# Shaping a nanobody against a DNA base-flipping protein

The target is a bacterial DNA base-flipping protein, and the binder is a nanobody (VHH). None of these designs has been made or tested: structures and binding effects alike are computed.

Target sequence: MQIDPQTHTLFPRVYDIVRQVPAGKVTTYGDVAQLVGQGCDARIVGYAMAVCPEDVPWQRVINAQGKISLRGEHAEKQRLRLEAEGISFDSRGKIDLKRSRWAGPNGEFAPTQPSLFE

Starting design: QVQLVESVGGLVQPGDSLRLSCAASGPNVNDYLIAWFRQVPGKEREFVSHIFPDNIANYADSVEGRFTISRDSAKRTVYLQMNTLAPEDTAAYYCAATDEYGPFSREASFYDSWGQGTLVTVSS

Modelled complex:
Amino acid sequence: MQIDPQTHTLFPRVYDIVRQVPAGKVTTYGDVAQLVGQGCDARIVGYAMAVCPEDVPWQRVINAQGKISLRGEHAEKQRLRLEAEGISFDSRGKIDLKRSRWAGPNGEFAPTQPSLFE
Amino acid sequence: QVQLVESVGGLVQPGDSLRLSCAASGPNVNDYLIAWFRQVPGKEREFVSHIFPDNIANYADSVEGRFTISRDSAKRTVYLQMNTLAPEDTAAYYCAATDEYGPFSREASFYDSWGQGTLVTVSS
């Protein structure tokens, strides 16, 4: 094995988190990495998604700009799956993260009220 | 704009080993996912192996345990060590590259840049 054992142990955690994202919501590679912890970053989440099991709702993971990062026919497949789940894309191909972003299992990413005093 | 050049393949006997290399050039090539595919005439290109920038590697079931992919970032080169070769490994081997990540990384259509291919023949 020439693969870093620490990195491989993170993949099951990535999958467990992504499985929790409800239909009609999306998450980002960075949000998943933050929930995994233990040195996980968005690149490692991307690696895990590249080889994920069939039951993982991979379509619900997008980039921090609210966009599908894939290109061509693969982007279209992801878009169609998300649209079937009730996700809308604007004319620039962006998802409104204020509306559609999964808040996390404990609300880690929930929107905060704007503060008029800060 | 990434360019890929495979080493010369070869004619070998069953059970032999062969090492292929893929030299990559262009901007940020060390950040690319590099893969090996192979193709028998009349068939689709088949995924063999790929390696991420952080040296995380994955393999097709048919080659796991026999083939090893590795990456030398300083030389901007990816290697495919092929051990215990059998006649069914006979194919044109292609190096491919992309800067995308997703659950399509085993599909040839996922890769934007391709080498010219190199023939590996395992006699029967």
């Amino acid at each position: 094995m020439q693969i870093d054992p620490q990195t491989h142990t993170l993949f099951p955690r990535v999958y467990d988190i992504v499985r929790q994202v409800p239909a009609g919501k999306v998450t980002t590679y960075g949000d998943v990495a933050q929930l995994v912890g233990q040195g996980c970053d968005a690149r490692i989440v991307g690696y895990a998604m590249a080889v994920c099991p069939e039951d993982v709702p991979w379509q619900r993971v997008i980039n921090a700009q609210g966009k599908i990062s894939l290109r061509g026919e693969h982007a279209e497949k992801q878009r169609l799956r998300l649209e079937a789940e009730g996700i809308s894309f604007d004319s620039r191909g962006k998802i409104d993260l204020k509306r559609s972003r999964w808040a996390g299992p404990n609300g880690e990413f929930a929107p905060t009220q704007p503060s008029l005093f800060e | 704009q990434v360019q890929l050049v495979e080493s010369v393949g070869g004619l070998v006997q069953p059970g032999d080993s062969l090492r292929l290399s893929c030299a990559a050039s262009g901007p940020n090539v060390n950040d690319y996912l590099i893969a090996w595919f192979r193709q028998v005439p009349g068939k689709e290109r088949e995924f063999v192996s790929h390696i991420f920038p952080d040296n995380i590697a994955n393999y097709a079931d048919s080659v796991e345990g026999r083939f090893t992919i590795s990456r030398d970032s300083a030389k901007r080169t990816v290697y495919l060590q092929m051990n215990t070769l059998a006649p069914e490994d006979t194919a044109a081997y292609y190096c491919a590259a992309t800067d995308e990540y997703g659950p399509f990384s085993r599909e040839a259509s996922f890769y934007d840049s391709w080498g010219q291919g190199t023939l590996v023949t395992v006699s029967s």

Numbering runs sequentially along each chain, without an antibody scheme. The starting nanobody docks through two binding loops. In CDR2, Phe52, Pro53, Asp54 and Ile56 gather around Tyr47 on a target helix. From CDR3, Tyr101 meets the same helix, while Pro103, Phe104 and Phe110 cover a patch formed by target Trp58, Leu70, His74 and Lys77. Binder Asp99, Glu100 and Asp112 form salt bridges with target Arg71.

Each round edits the baseline, meaning the best binder so far, and is compared with it.

## Round 1: Gly102→Ile and Pro103→Leu

In CDR3, Gly102 grazes target Met49, Ala50 and Leu70, and Pro103 rests against target Trp58. With both replaced, the nanobody is predicted to bind much more weakly, so the baseline stands. The model finds no reliable placement. Added bulk or altered backbone geometry may disrupt the loop, but the two edits cannot be separated here.

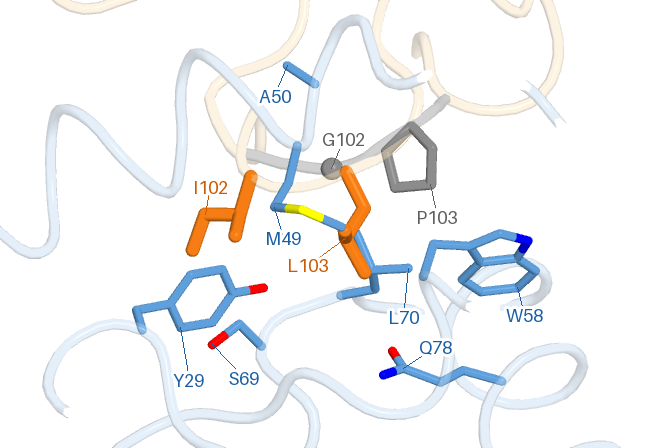
Gly102→Ile and Pro103→Leu near target Met49, Trp58 and Leu70, with old side chains gray, new ones orange and target residues blue. The close-ups each come from a single predicted structure, whose polar contacts are dashed; some don't hold up in repeat predictions, and the text doesn't count them.

## Round 2: Phe104→Met

The ring of CDR3's Phe104 lies against target Trp58, Leu70, His74 and Lys77. Methionine is predicted to weaken binding and is dropped. Its docking is uncertain. Although hydrophobic, a flexible chain probably cannot replace a broad, rigid ring.

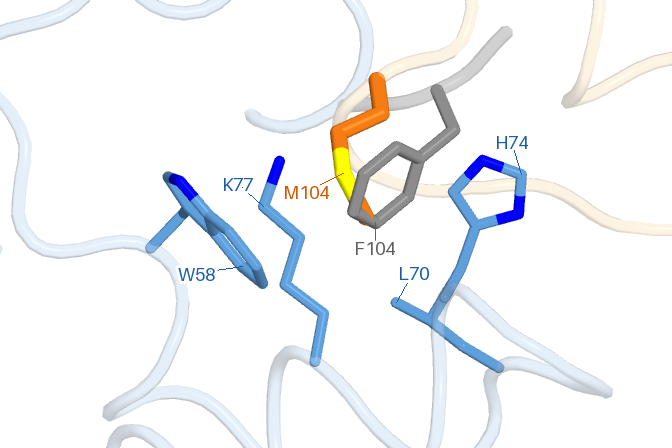
Phe104→Met with target Trp58, Leu70, His74 and Lys77.

## Round 3: Asn55→Lys

Asn55 in CDR2 only brushes target Gln2 and Ile3. Lysine is predicted to be tolerated, with little change, and the baseline keeps asparagine. The new side chain finds no lasting partner, which suggests its charge stays in solvent.

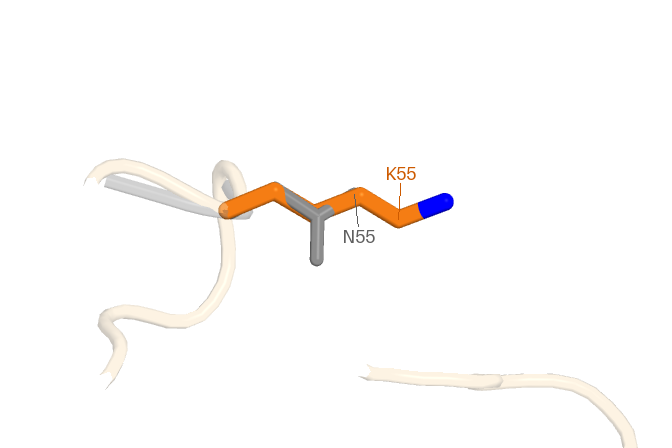
Asn55→Lys, with no target residue near enough to draw.

## Round 4: Phe52→Leu

Phe52 in CDR2 presses on target Tyr47 and Ala50. The leucine variant is predicted to bind more tightly and becomes the baseline. Leu52 keeps the Tyr47 contact, while binder Tyr101 picks up target Ala50. A smaller hydrophobic group may let both loops settle more comfortably on the helix.

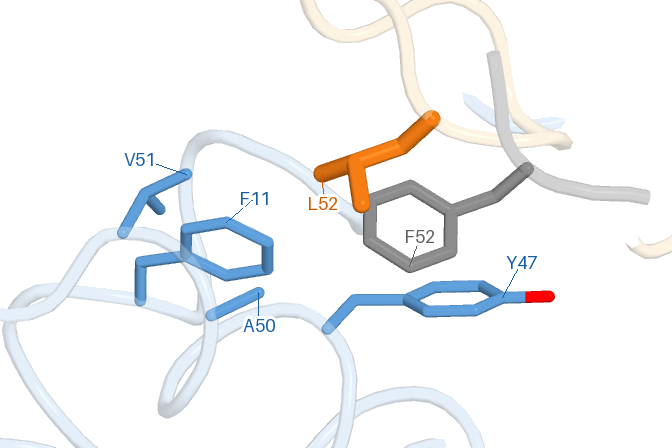
Phe52→Leu beside target Phe11, Tyr47, Ala50 and Val51.

## Round 5: Ile56→Met and Pro103→Gly

In this baseline, CDR2's Ile56 touches target His8 and Phe11, and CDR3's Pro103 meets target Trp58. The pair brings a large predicted loss and is discarded. No dependable complex emerges. Both replacements add flexibility, which could make the bound shape costlier to adopt, though neither is tested alone.

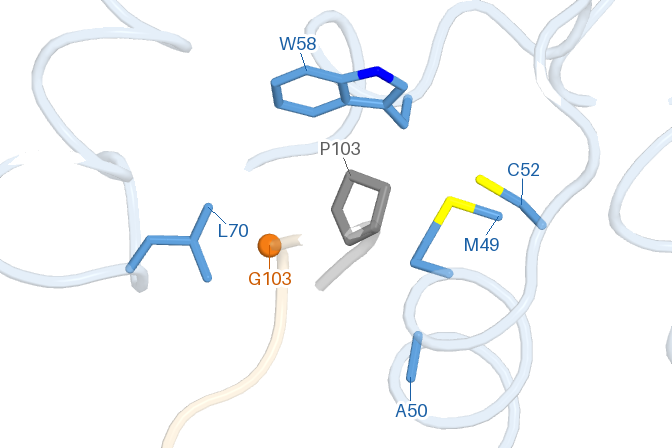
Pro103→Gly, overlaid on the earlier design's pose, near target Cys52, Trp58 and Leu70.

## Round 6: Asp99→Pro

Asp99, early in CDR3, pairs its charge with target Arg71. By the model, the proline variant is far less likely to bind, and aspartate stays. The variant cannot be placed with confidence. Proline removes the charge and restricts the backbone, and either could matter.

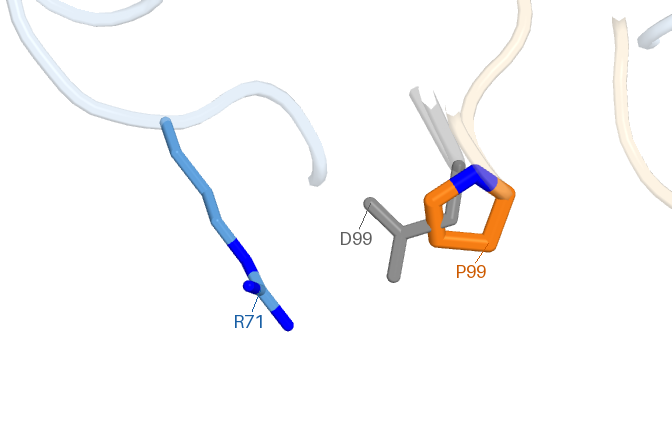
Asp99→Pro next to target Arg71.

## Round 7: Phe104→His

Binder Phe104 still spans target Trp58, Leu70, His74 and Lys77. Histidine is predicted to be severely damaging and is not kept. There is no trustworthy pose to inspect. Taken with the methionine result, this suggests the patch prefers a ring that is both large and nonpolar.

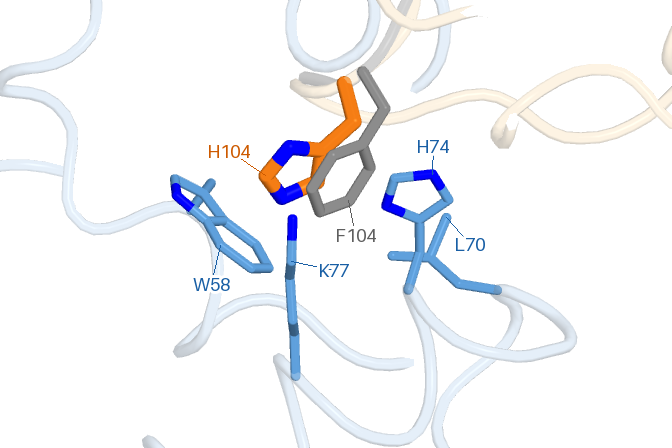
Phe104→His among target Trp58, Leu70, His74 and Lys77.

## Round 8: Pro103→Phe and Phe104→Asp

These CDR3 neighbors share target Trp58, and Phe104 also reaches target Leu70, His74 and Lys77. Predicted binding is much weaker, leaving the baseline unchanged. The model settles on no clear arrangement. Burying aspartate against tryptophan and leucine would plausibly be costly, but replacing proline may also distort the loop.

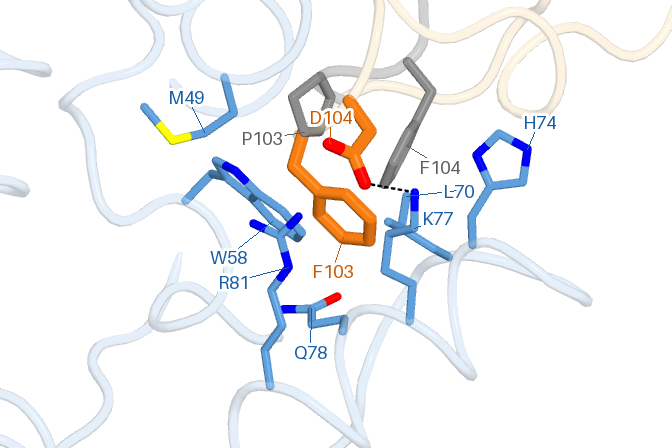
Pro103→Phe and Phe104→Asp near target Trp58, Leu70, His74 and Lys77.

## Round 9: Asp54→Val

CDR2's Asp54, initially hydrogen-bonded to target Tyr47, merely skims target Thr7 in the current baseline. Valine is predicted to be advantageous and is carried forward. It nestles against target Ile3, Thr7 and Tyr47. The likely benefit is that a poorly partnered charge gives way to a compact group suited to this largely nonpolar surface.

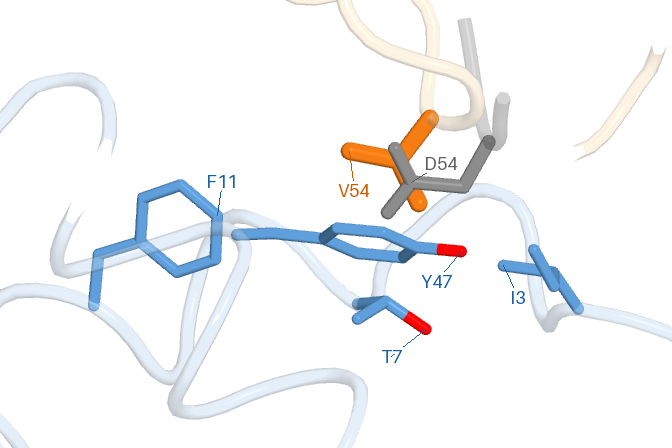
Asp54→Val with target Ile3, Thr7, Phe11 and Tyr47.

## Round 10: Glu100→Pro and Tyr101→Trp

In CDR3, Glu100 lies against target Leu70 and Arg71, making a salt bridge with the arginine and a hydrogen bond to its backbone. Binder Tyr101 covers target Gly46, Tyr47 and Ala50. Together the edits are predicted to strengthen binding, and both enter the baseline.

The contacts rearrange. Pro100 takes over target Tyr47 and Ala50. Trp101 spreads across target Tyr29, Gly46, Ser69 and Leu70, its backbone hydrogen-bonding to Tyr29. Binder Asp99 switches its salt bridge from target Arg71 to Arg43. CDR1 joins in, as Asp31 touches target Arg43 and makes a backbone hydrogen bond to target Tyr47. Proline may set a bend that positions the larger ring, but the credit belongs to the pair.

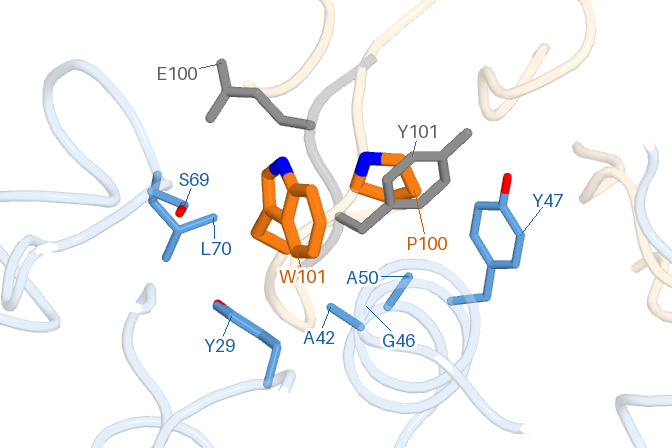
Glu100→Pro and Tyr101→Trp near target Tyr29, Tyr47, Ala50 and Leu70.

## Round 11: Pro100→Leu

Binder Pro100 sits on target Tyr47 and Ala50. Leucine gives a predicted loss, so proline remains. Leu100 turns to target Leu70 and Arg71, as glutamate did. Binder Asp99 returns to Arg71, Trp101 gains target Tyr47, and Asp31 loses its Arg43 packing and Tyr47 hydrogen bond. This reversal suggests that proline holds the loop in its newer arrangement.

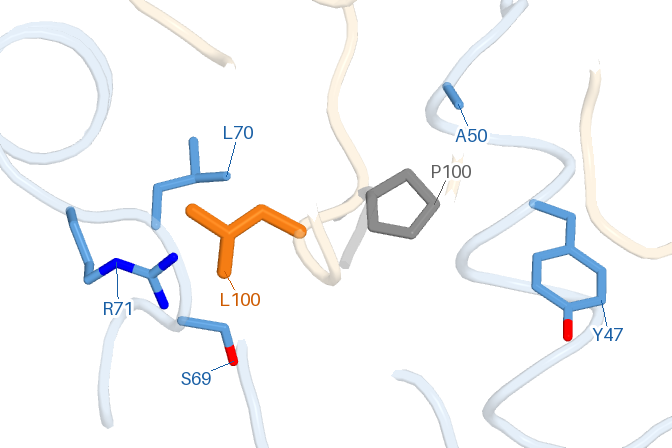
Pro100→Leu with target Tyr47, Ala50, Leu70 and Arg71.

## Round 12: Asp31→Asn and Phe104→Asp

CDR1's Asp31 has a salt bridge with target Arg43 and a backbone hydrogen bond to target Tyr47. Binder Phe104 occupies its patch beside target Trp58. The combination is predicted to weaken binding greatly and is set aside.

Asn31 scarcely reaches Tyr47, and Asp104 retains only target His74. Binder Pro100 also loses target Ala50, and binder Glu107 its hydrogen bond to His74. Lost charge pairing and lost aromatic packing may both contribute.

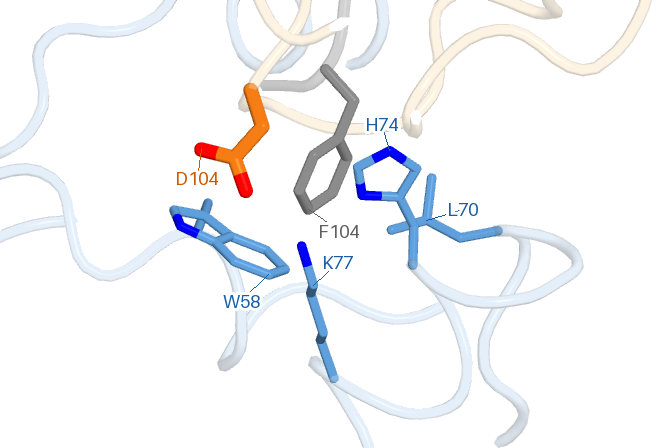
Phe104→Asp beside target Trp58, Leu70, His74 and Lys77.

## Round 13: Val54→Asp and Trp101→Phe

Binder Val54 now contacts target Pro5, His8 and Tyr47, while Trp101 meets target Tyr29, Gly46, Ser69 and Leu70. This variant is much less likely to bind, by the model, and neither edit is retained.

Asp54 hydrogen-bonds to target Thr7, and Phe101 covers only Tyr29 and Gly46, without the backbone hydrogen bond. Binder Asp31 and Asp99 lose contacts with the target helix. Reduced nonpolar coverage in both loops is a plausible cause, consistent with round 9.

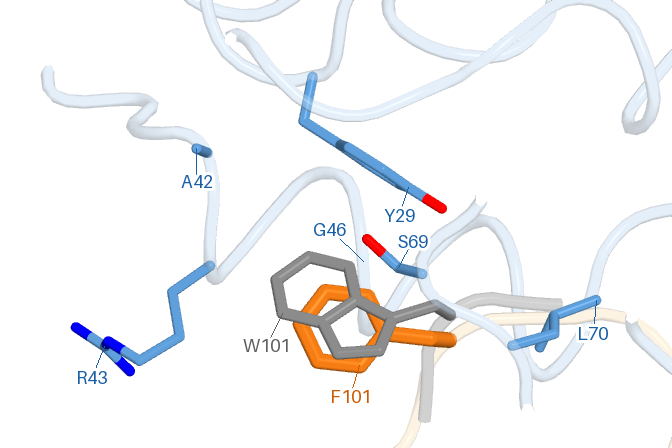
Trp101→Phe near target Tyr29, Gly46, Ser69 and Leu70.

## Round 14: Gly102→Ile

Binder Gly102 makes only glancing contact with target Met49, Ala50 and Leu70. Isoleucine alone produces a large predicted loss, and glycine stays. No convincing pose results. Glycine may permit a tight turn or close approach that a branched side chain prevents, which could also account for round 1.

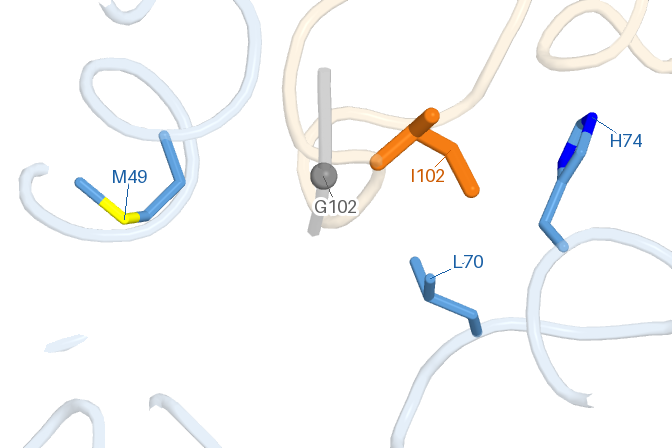
Gly102→Ile with target Met49, Leu70 and His74.

## Round 15: Asp99→Ser

Binder Asp99 now forms its salt bridge with target Arg43. Serine leaves predicted binding about the same, and the baseline is retained. Ser99 has no persistent target contact, and binder Asp31 stops packing against Arg43. The bridge from position 99 thus seems dispensable. Round 6 may reflect backbone restriction more than lost charge, although its baseline differs.

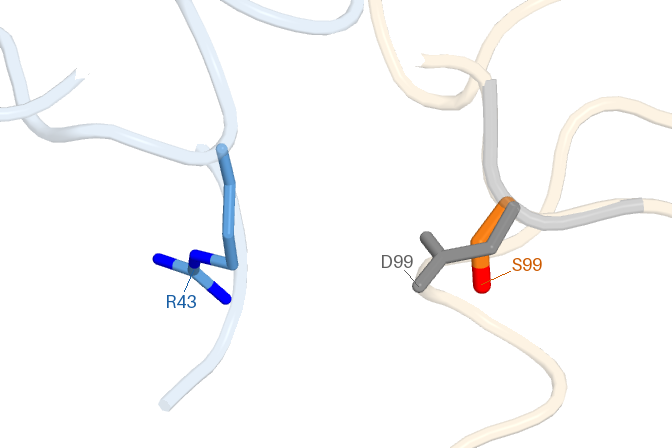
Asp99→Ser next to target Arg43.

## Round 16: Pro103→Phe and Phe110→Asp

Within CDR3, Pro103 touches target Cys52 and Trp58, and Phe110 leans on target Leu70 and His74. These edits are predicted to be highly damaging and are rejected. The binding geometry is unresolved. Crowding at 103 and charge on a hydrophobic contact at 110 are both possible causes.

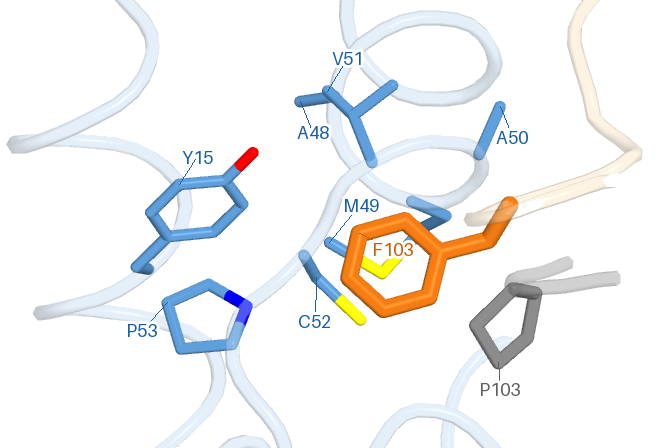
Pro103→Phe, overlaid on the earlier design's pose, near target Met49, Ala50 and Cys52.

## Round 17: Leu52→Tyr

CDR2's Leu52 rests on target Tyr47 and Val51. With tyrosine, the nanobody is predicted to bind far more weakly, so leucine is kept. Tyr52 preserves those contacts and adds target Ala50, while binder Asp99 loses its bridge to target Arg43. Given round 15, the contacts hardly explain the drop. Since leucine also outperforms phenylalanine, aromatic bulk may fit poorly here.

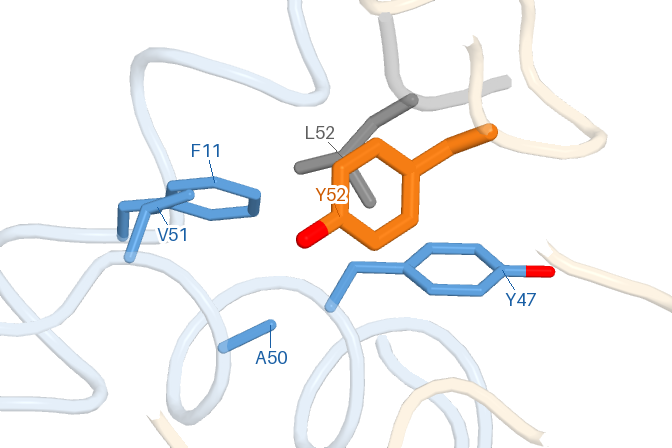
Leu52→Tyr beside target Phe11, Tyr47, Ala50 and Val51.

## Round 18: Gly102→Phe

Binder Gly102 lies just within reach of target Met49, Ala50 and Leu70. Phenylalanine is predicted to weaken binding sharply and is not adopted. The model cannot dock it reliably. As with isoleucine, the loop probably lacks room or needs glycine's backbone freedom.

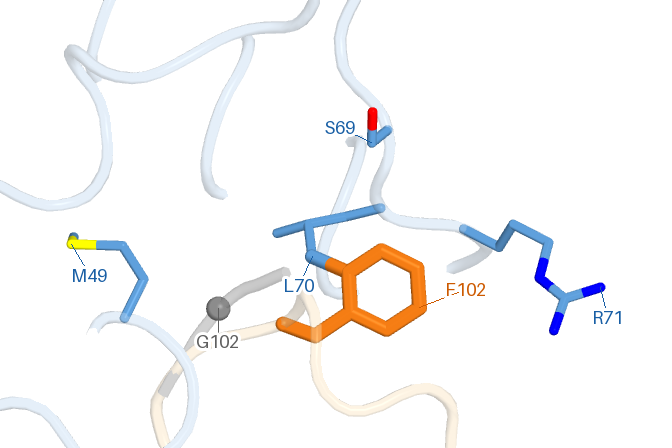
Gly102→Phe with target Met49, Ser69, Leu70 and Arg71.

## The resulting design

The best design is the baseline from round 10, carrying Phe52→Leu, Asp54→Val, Glu100→Pro and Tyr101→Trp. It is predicted to bind much more tightly than the start, and its interface is modelled with confidence.

Final design: QVQLVESVGGLVQPGDSLRLSCAASGPNVNDYLIAWFRQVPGKEREFVSHILPVNIANYADSVEGRFTISRDSAKRTVYLQMNTLAPEDTAAYYCAATDPWGPFSREASFYDSWGQGTLVTVSS

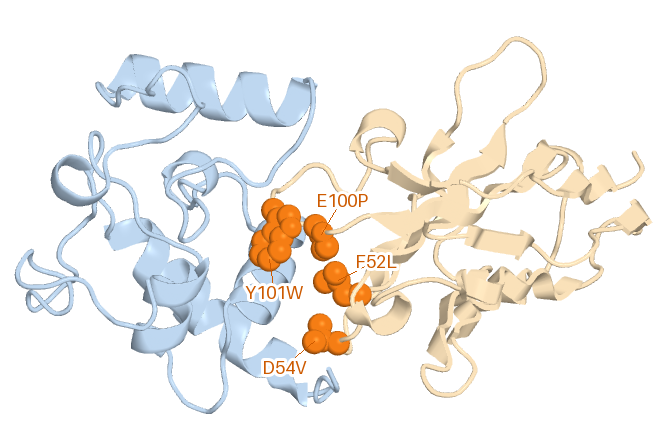
The whole final complex, with the target pale blue, the binder pale orange and side chains that differ from the start as orange spheres.

## What this target wants

The predictions favor compact hydrophobic side chains in CDR2, with Leu52 and Val54 around target Tyr47. In CDR3 they favor the pairing of a rigid Pro100 on that helix with a broad Trp101 reaching target Tyr29 and Leu70. Binder Gly102 is best left small, and Phe104 as a nonpolar ring against target Trp58. Binder Pro103, Phe110 and Asp31 look worth preserving for their packing or charge pairing, though they are only edited in combinations.

The predictions disfavor aromatic bulk at binder position 52, aspartate at 54, proline at 99, leucine at 100, large side chains at 102, and flexible or polar replacements at 104. Lysine at 55 and serine at 99 appear tolerated. Overall, the model favors well-fitted nonpolar surfaces on a suitably shaped loop, even at the price of a salt bridge.